Student: The starting design is a 92-residue minibinder set against a DUF4286 family protein from unclassified Flavobacteriales.

Target: MIIYNITANVDLEIVEDWLLWMKEKHIPKVLETKLFVSATINRIISNSDSGSTYAIAYKSKSLADLQKYETLFATDLRNEYNLKYSNSAPTFRTIMEIEKEF

Starting binder: EEEGEEEEEKREEIRRMLRELFELRRMMAQYFISNARIYRRYYRERAEEGEESEEELLRELIRAVRDILRDMLQFFKVILRRVLRRIVEILQ

Predicted complex (target, then binder):
Amino acid sequence: MIIYNITANVDLEIVEDWLLWMKEKHIPKVLETKLFVSATINRIISNSDSGSTYAIAYKSKSLADLQKYETLFATDLRNEYNLKYSNSAPTFRTIMEIEKEF
Amino acid sequence: EEEGEEEEEKREEIRRMLRELFELRRMMAQYFISNARIYRRYYRERAEEGEESEEELLRELIRAVRDILRDMLQFFKVILRRVLRRIVEILQ
């Protein structure tokens, strides 16, 4: 099992609109590819003035599925995101392997 | 509101922001290396299995690493811009 984690730093003035769009539009589109079994969107608790940080953790069955996502879908979905949010909510990715679920 | 105390508070706030910025840079460099190693391992394993041409796999690897780097540079650029703007506000 793989966690494809996207960390976003979201400008405070747009957080409400960004959350709505992520929850209602973008994350559902990513899940519709059927290459991820689940997703969580998580707010990182901090006292930063420079923005609110979120982690969207997509769970895939394998690196092969994640690479299929990158090959077939990721470019378009990433472009859609960046058109709206590349400056106000920039992201980076971290790829993790689940060692064990308890 | 003594001027000496206010100036030292401003300097300490700037120092804190700069420390956090350098820490972010260090952490992002570690994540980039980790991501690049994961993709390189995956593409190397595919090449050893002989399922796709090595040229196509290398091209896909280079694109993936370039995309990761582009996103991380944009992320850092935005944070840096916000920190610099805040420093200017503090000094005014």

How does it sit?

Tutor: Two binder helices lie across the target's strand from Thr91 to Ile95 and reach neighboring helices and loops. In the first, binder Asn35 hydrogen-bonds to that strand's backbone, while binder Tyr39, Tyr42 and Tyr43 meet the target's helical surface around Gln67. In the second, binder Phe75 rests against target Asn9, Pro90, Thr91 and Phe92, and binder Asp67 and Asp71 pair with target Arg78. All structures and binding effects here are computed rather than measured, so they may be mistaken.

Student: With that binder as the baseline, what does Tyr43Gln do in the first trial?

Tutor: Its predicted effect is roughly neutral. The tyrosine hydrogen-bonds to target Gln67 and leans against it, whereas glutamine finds no lasting partner. That contact appears dispensable. Mutations are kept only when they improve on the baseline, so tyrosine stays.

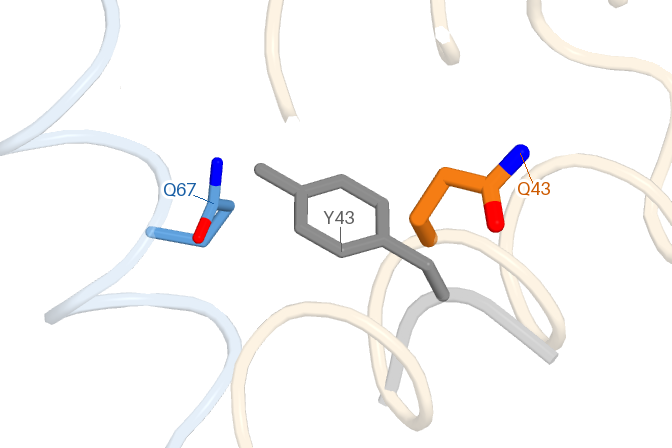
Binder mutation Tyr43Gln beside target Gln67, with the old side chain gray, the new one orange and the target blue. Each close-up shows one of several predicted models, with close polar atoms joined by dashes; the text follows the consensus of the predictions, so the two can differ.

Student: What about Phe75Ser?

Tutor: It is computed to be strongly unfavorable. Serine hydrogen-bonds to the backbone of target Thr91 but gives up the ring's packing against target Asn9, Pro90, Thr91 and Phe92. Binder Gln74 also loses its bonds to target Ser86 and Asn87. A small polar group probably cannot replace so much nonpolar surface.

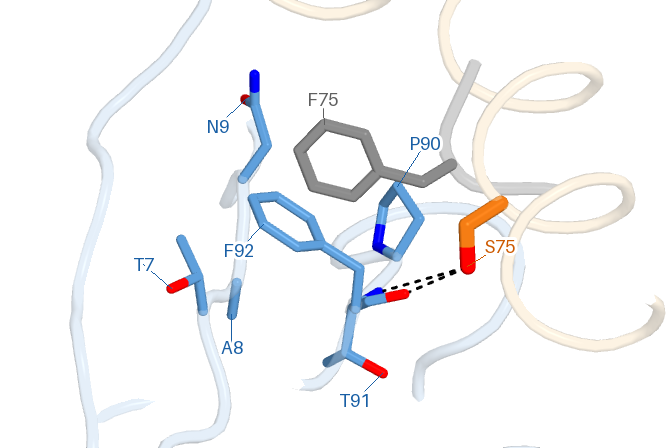
Phe75Ser with target Asn9, Pro90, Thr91 and Phe92.

Student: How do Tyr43His and Arg70Tyr fare together?

Tutor: Affinity is expected to stay about level. Histidine loses the contact with target Gln67. Tyrosine at binder position 70 removes a positive charge near target Arg78 but only grazes that residue, while binder Asp67 gains packing against it. Easing the repulsion brings no evident benefit in this pairing.

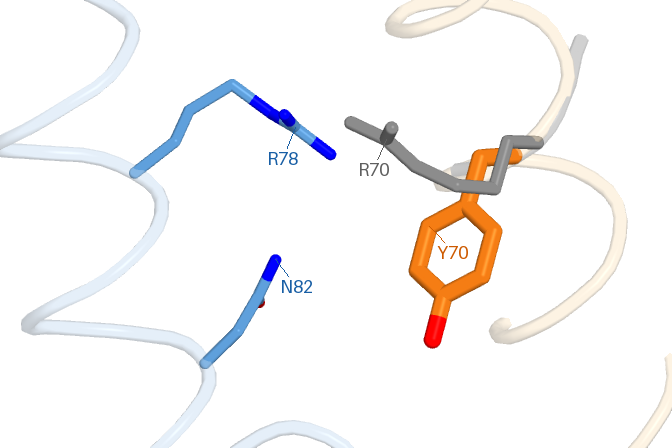
Arg70Tyr with target Arg78 and Asn82.

Student: And Tyr42Ile, in the first helix?

Tutor: The predicted effect is positive, and this becomes the baseline. Isoleucine still lies against target Leu63 and Gln67, though no longer Ala64. Elsewhere, binder Asn35 gains packing and binder Tyr39 a hydrogen bond with target Arg93, while binder Ile38 leaves target Leu63. A compact, branched side chain may let the helix settle better against the strand.

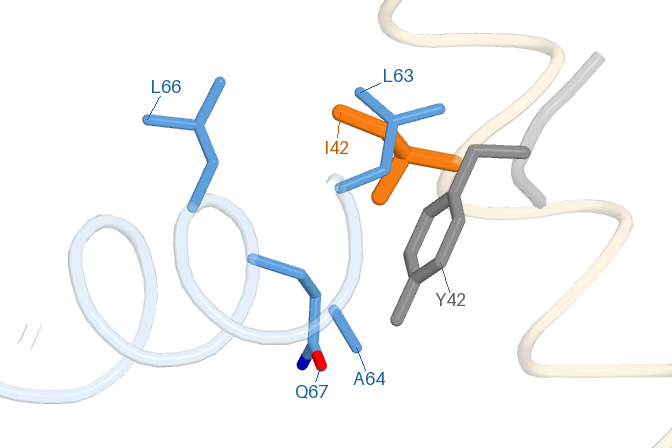
Tyr42Ile with target Leu63, Ala64, Leu66 and Gln67.

Student: What comes of Arg81Ala with Arg82Asn?

Tutor: The pair is computed to be about neutral. Binder Arg81 only brushes target Asn87, so alanine sacrifices little. Binder Arg82, however, touches target Asp11 and hydrogen-bonds to target Asn9 and the backbones of Ser50 and Ser88, while asparagine scarcely reaches Ser50. The contacts don't explain why that loss is tolerated.

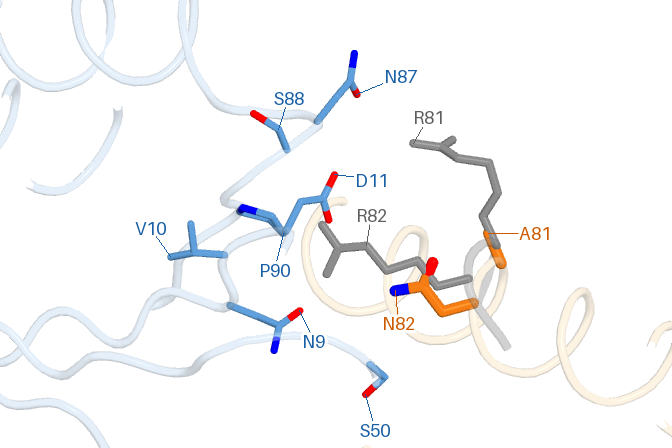
Arg81Ala and Arg82Asn with target Asn9, Asp11, Ser50, Asn87 and Ser88.

Student: What does Asp67Glu do?

Tutor: Little change is predicted. In this baseline the aspartate just skims target Arg78 and Arg93. The longer glutamate forms a salt bridge with target Arg78 but also approaches negatively charged target Glu70, so attraction and repulsion may cancel.

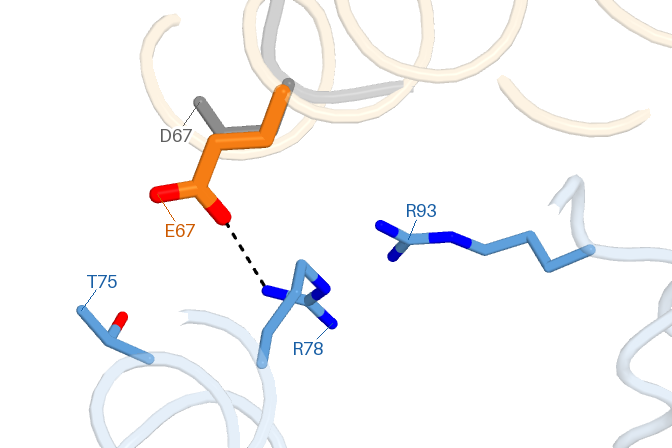
Asp67Glu with target Thr75, Arg78 and Arg93.

Student: And Gln74Asn?

Tutor: Its computed effect is essentially neutral. The shorter amide keeps the hydrogen bond to the backbone of target Ser86 and drops the one to target Asn87, which suggests the latter contributes little.

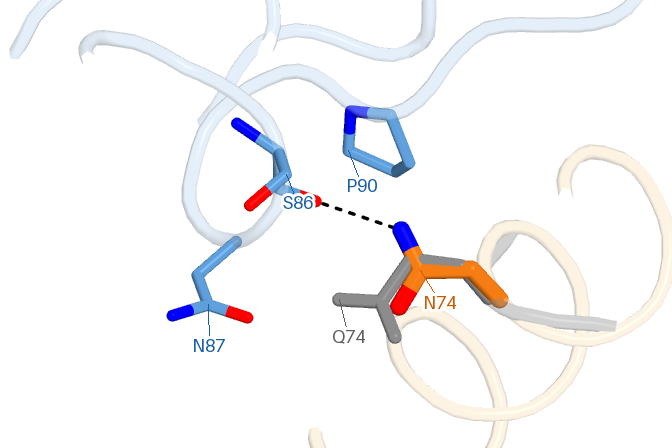
Gln74Asn with target Ser86, Asn87 and Pro90.

Student: How does Phe75Val compare with the baseline?

Tutor: It is expected to reduce affinity. Valine still meets target Pro90, Thr91 and Phe92 but falls short of target Asn9. Binder Met72 also parts from target Phe92, and binder Arg82 loses its bond to target Ser50. Being nonpolar seems insufficient here without the reach to span the patch.

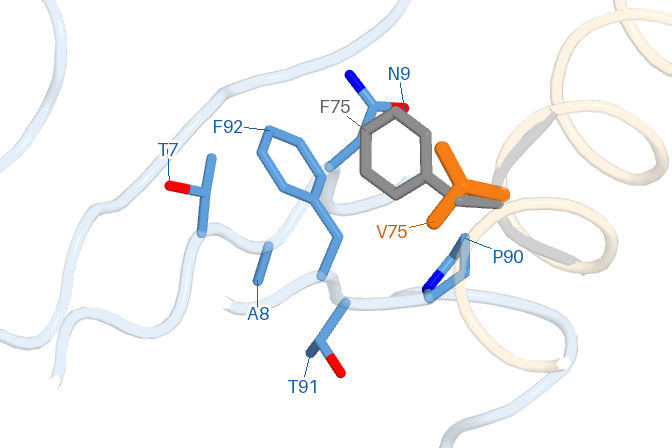
Phe75Val with target Asn9, Pro90, Thr91 and Phe92.

Student: What happens with Asn35Glu and Val78Met?

Tutor: The predicted effect is strongly negative. Asparagine hydrogen-bonds to the backbone of target Arg93, whereas glutamate shifts to target Thr94 and Ile95, bonding to the latter's backbone. Methionine touches target Asn87 and Pro90, just as valine does. Unlike an amide, a charged carboxylate cannot donate a hydrogen bond, which may suit this strand poorly, but methionine's extra bulk could share the blame.

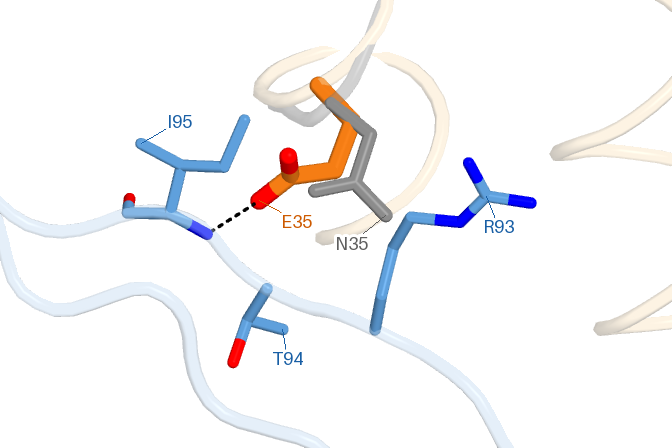
Asn35Glu with target Arg93, Thr94 and Ile95.

Student: And Met72Ala combined with Gln74Asn?

Tutor: Together they are computed to make little difference. Alanine gives up methionine's contact with target Phe92, and asparagine again holds target Ser86 while releasing Asn87. Since Gln74Asn alone is also near neutral, binder Met72 appears to add little.

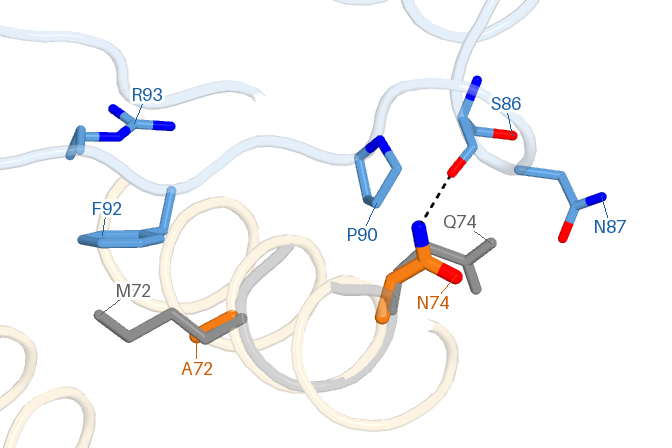
Met72Ala and Gln74Asn with target Ser86, Asn87 and Phe92.

Student: What about Tyr31Asn with Arg86Ile?

Tutor: This trial is computed to be favorable, and both mutations enter the baseline. Tyrosine simply rests on target Phe92 and Thr94. Asparagine keeps touching Phe92 and adds hydrogen bonds to target Thr94 and the backbone of Arg93. Binder Arg46 also gains a bond to target Thr71. Neither residue at binder position 86 has a steady target contact, so the new strand bonds are the likelier cause, though neither mutation is tested alone.

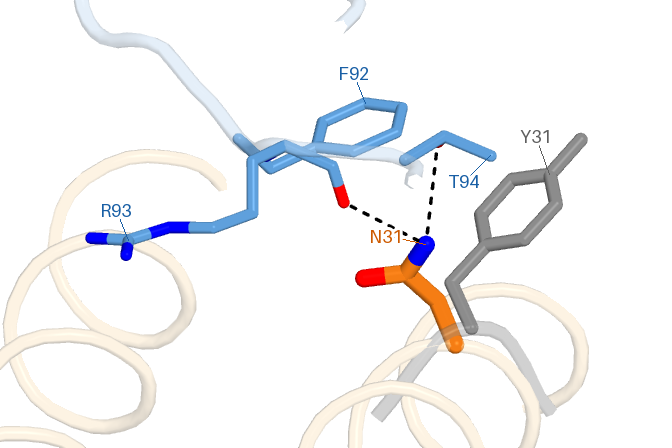
Tyr31Asn with target Phe92, Arg93 and Thr94.

Student: How do Met28Leu and Ala64Thr turn out?

Tutor: They are expected to enhance affinity, and both are carried forward. Leucine settles against target Phe92, which methionine no longer steadily touches in the baseline. Threonine makes fuller contact with target Glu70 than alanine does. Binder Asp71 loses its salt bridge to target Arg93, so the added packing seems to outweigh that, with the credit possibly belonging to either mutation or both.

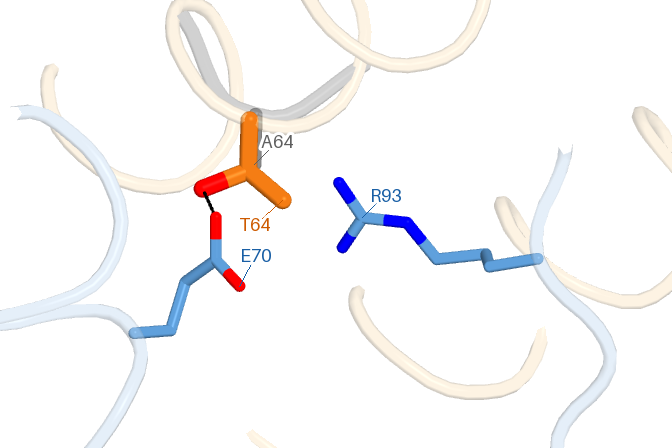
Ala64Thr with target Glu70 and Arg93.

Student: What do Arg41Glu and Phe75Met do?

Tutor: Their predicted effect is close to neutral. Glutamate loses only a glancing contact with target Leu63. Methionine covers the same target residues as phenylalanine: Asn9, Pro90, Thr91 and Phe92. Set beside serine and valine, this suggests that binder position 75 needs nonpolar reach more than an aromatic ring.

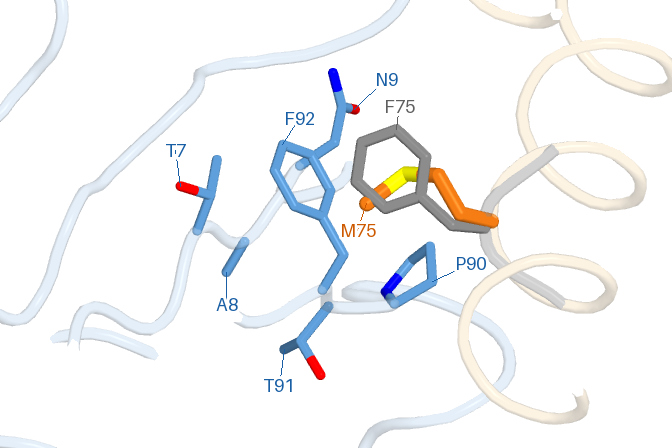
Phe75Met with target Asn9, Pro90, Thr91 and Phe92.

Student: And Tyr39Phe with Arg46Ser?

Tutor: Predicted affinity hardly moves. Without the hydroxyl, the ring loses its hydrogen bonds to target Glu70 and Arg93, but it stays against target Glu70 and Ile95 and adds Leu66. Serine bonds to target Gln67, where arginine bonds to target Thr71. New links from binder Tyr43 to target Thr71 and binder Asp71 to target Arg93 may compensate for the losses.

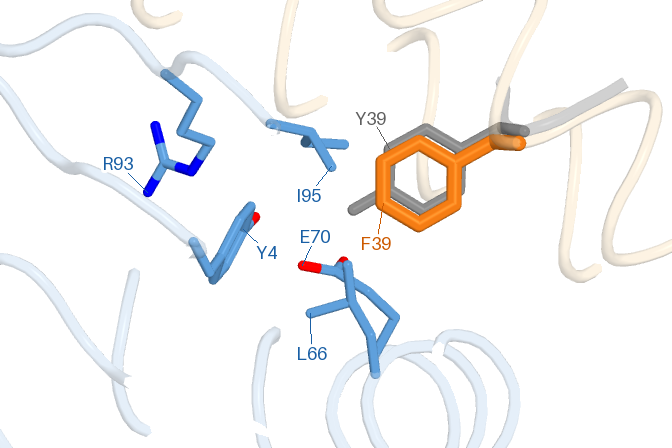
Tyr39Phe with target Leu66, Glu70, Arg93 and Ile95.

Student: What follows from Ile38Val and Arg63Phe?

Tutor: The computed result is about even. Valine preserves the nonpolar contact with target Ile95. Phenylalanine loses arginine's hydrogen bond to target Thr75 and finds no replacement. The salt bridge from binder Asp67 to target Arg78 also goes, while one forms between binder Arg16 and target Asp49, perhaps balancing it.

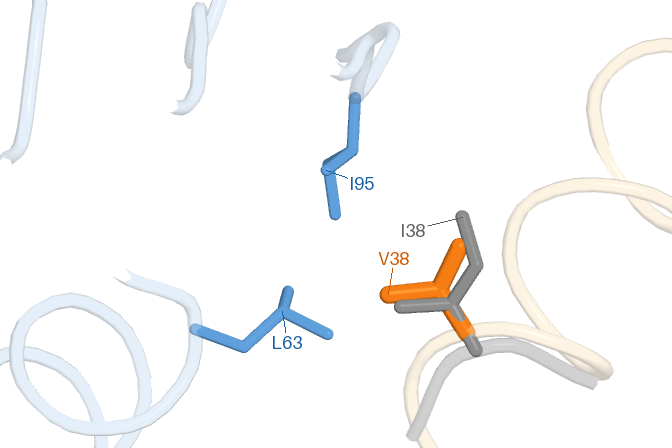
Ile38Val with target Leu63 and Ile95.

Student: How about Asn35Gln with Asp71Tyr?

Tutor: That combination is computed to be unfavorable. Like glutamate earlier, glutamine leaves the backbone of target Arg93 for target Thr94 and Ile95. Tyrosine keeps aspartate's hydrogen bond to target Asn82 and lies against target Arg78, while binder Tyr39 loses its bond to target Arg93. Glutamine is uncharged, so extra length at binder position 35 may be the common problem, although both trials include another mutation.

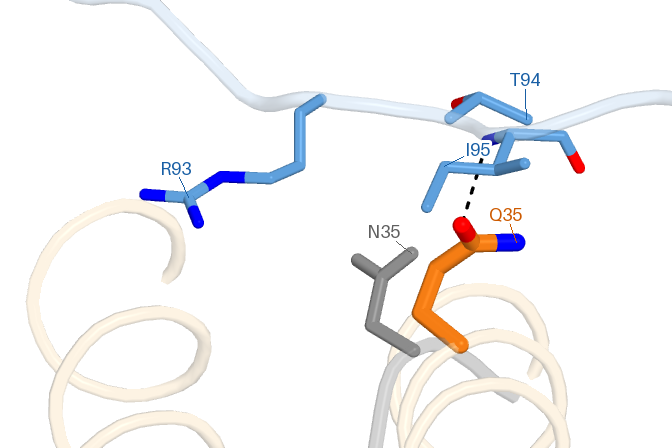
Asn35Gln with target Arg93, Thr94 and Ile95.

Student: What does Asp67Glu do on the present baseline?

Tutor: The predicted effect is again near neutral. Aspartate now already has a salt bridge to target Arg78. Glutamate keeps it and adds a hydrogen bond to target Thr75, but nears the like charge of target Glu70, which binder Thr64 stops touching. The gain and the costs plausibly offset each other.

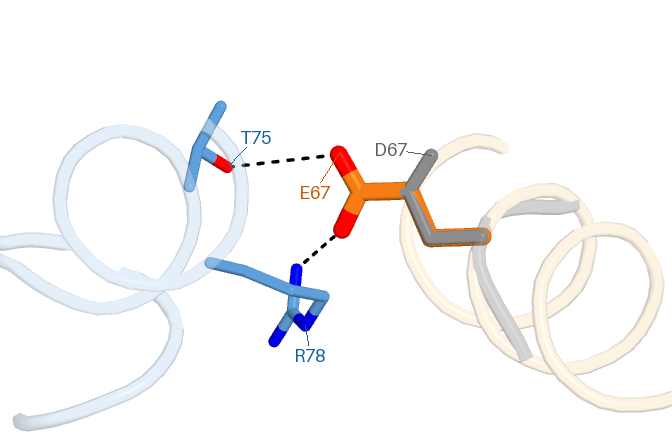
Asp67Glu with target Thr75 and Arg78.

Student: And Met72Ser?

Tutor: Affinity is expected to remain much the same. Methionine by now only grazes target Thr91, and serine makes similarly faint contact with target Thr91 and Phe92, so there seems little packing to lose. Binder Asp67 loses its salt bridge to target Arg78 without apparent cost.

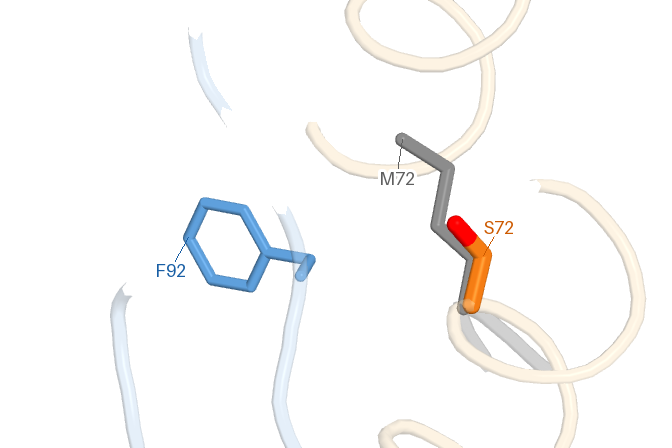
Met72Ser with target Phe92.

Student: What about Val83Ala?

Tutor: It is computed to be effectively neutral. Neither side chain has a lasting contact with the target, so trimming this one leaves the interface much as it is.

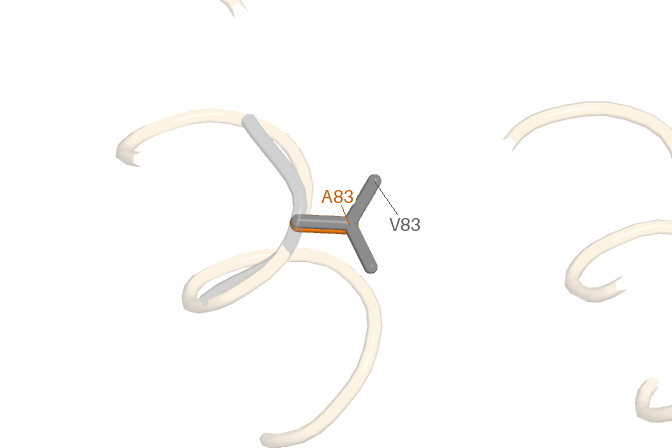
Val83Ala, with no target residue close enough to be drawn.

Student: Which design comes out best overall?

Tutor: The one carrying Met28Leu, Tyr31Asn, Tyr42Ile, Ala64Thr and Arg86Ile. It is computed to be far more favorable than the start, and its interface is predicted with confidence.

Final binder: EEEGEEEEEKREEIRRMLRELFELRRMLAQNFISNARIYRRIYRERAEEGEESEEELLRELIRTVRDILRDMLQFFKVILRRVLRIIVEILQ

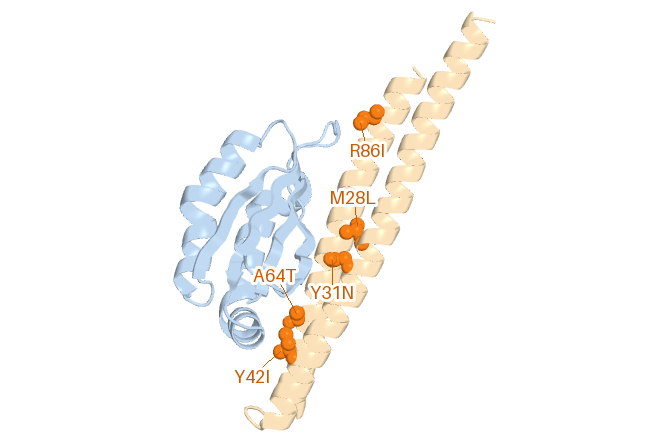
The whole final complex, with the target pale blue, the binder pale orange and the side chains that differ from the start as orange spheres.

Student: So what does this target want from a binder?

Tutor: The predictions favor short amides along the target's strand, with nonpolar packing on either side. Asparagines at binder positions 31 and 35 both bond to the backbone of target Arg93. On one side, binder Leu28 covers target Phe92, and binder position 75 needs a large nonpolar side chain, phenylalanine or apparently methionine, spanning target Asn9 and Pro90 to Phe92. On the other, a branched residue at binder position 38 and a ring at 39 cover target Ile95, while compact binder Ile42 suits target Leu63 and Gln67. Only Ile42's benefit is isolated, since binder Leu28, Asn31 and Thr64 arrive in paired mutations.

The predictions argue against small side chains at binder position 75 and, less certainly, against lengthening position 35. They are largely indifferent to the substitutions tried at binder positions 43, 67, 70, 72, 74 and 82, even when hydrogen bonds or salt bridges come and go. What they favor most is preserving the close fit along the target's strand.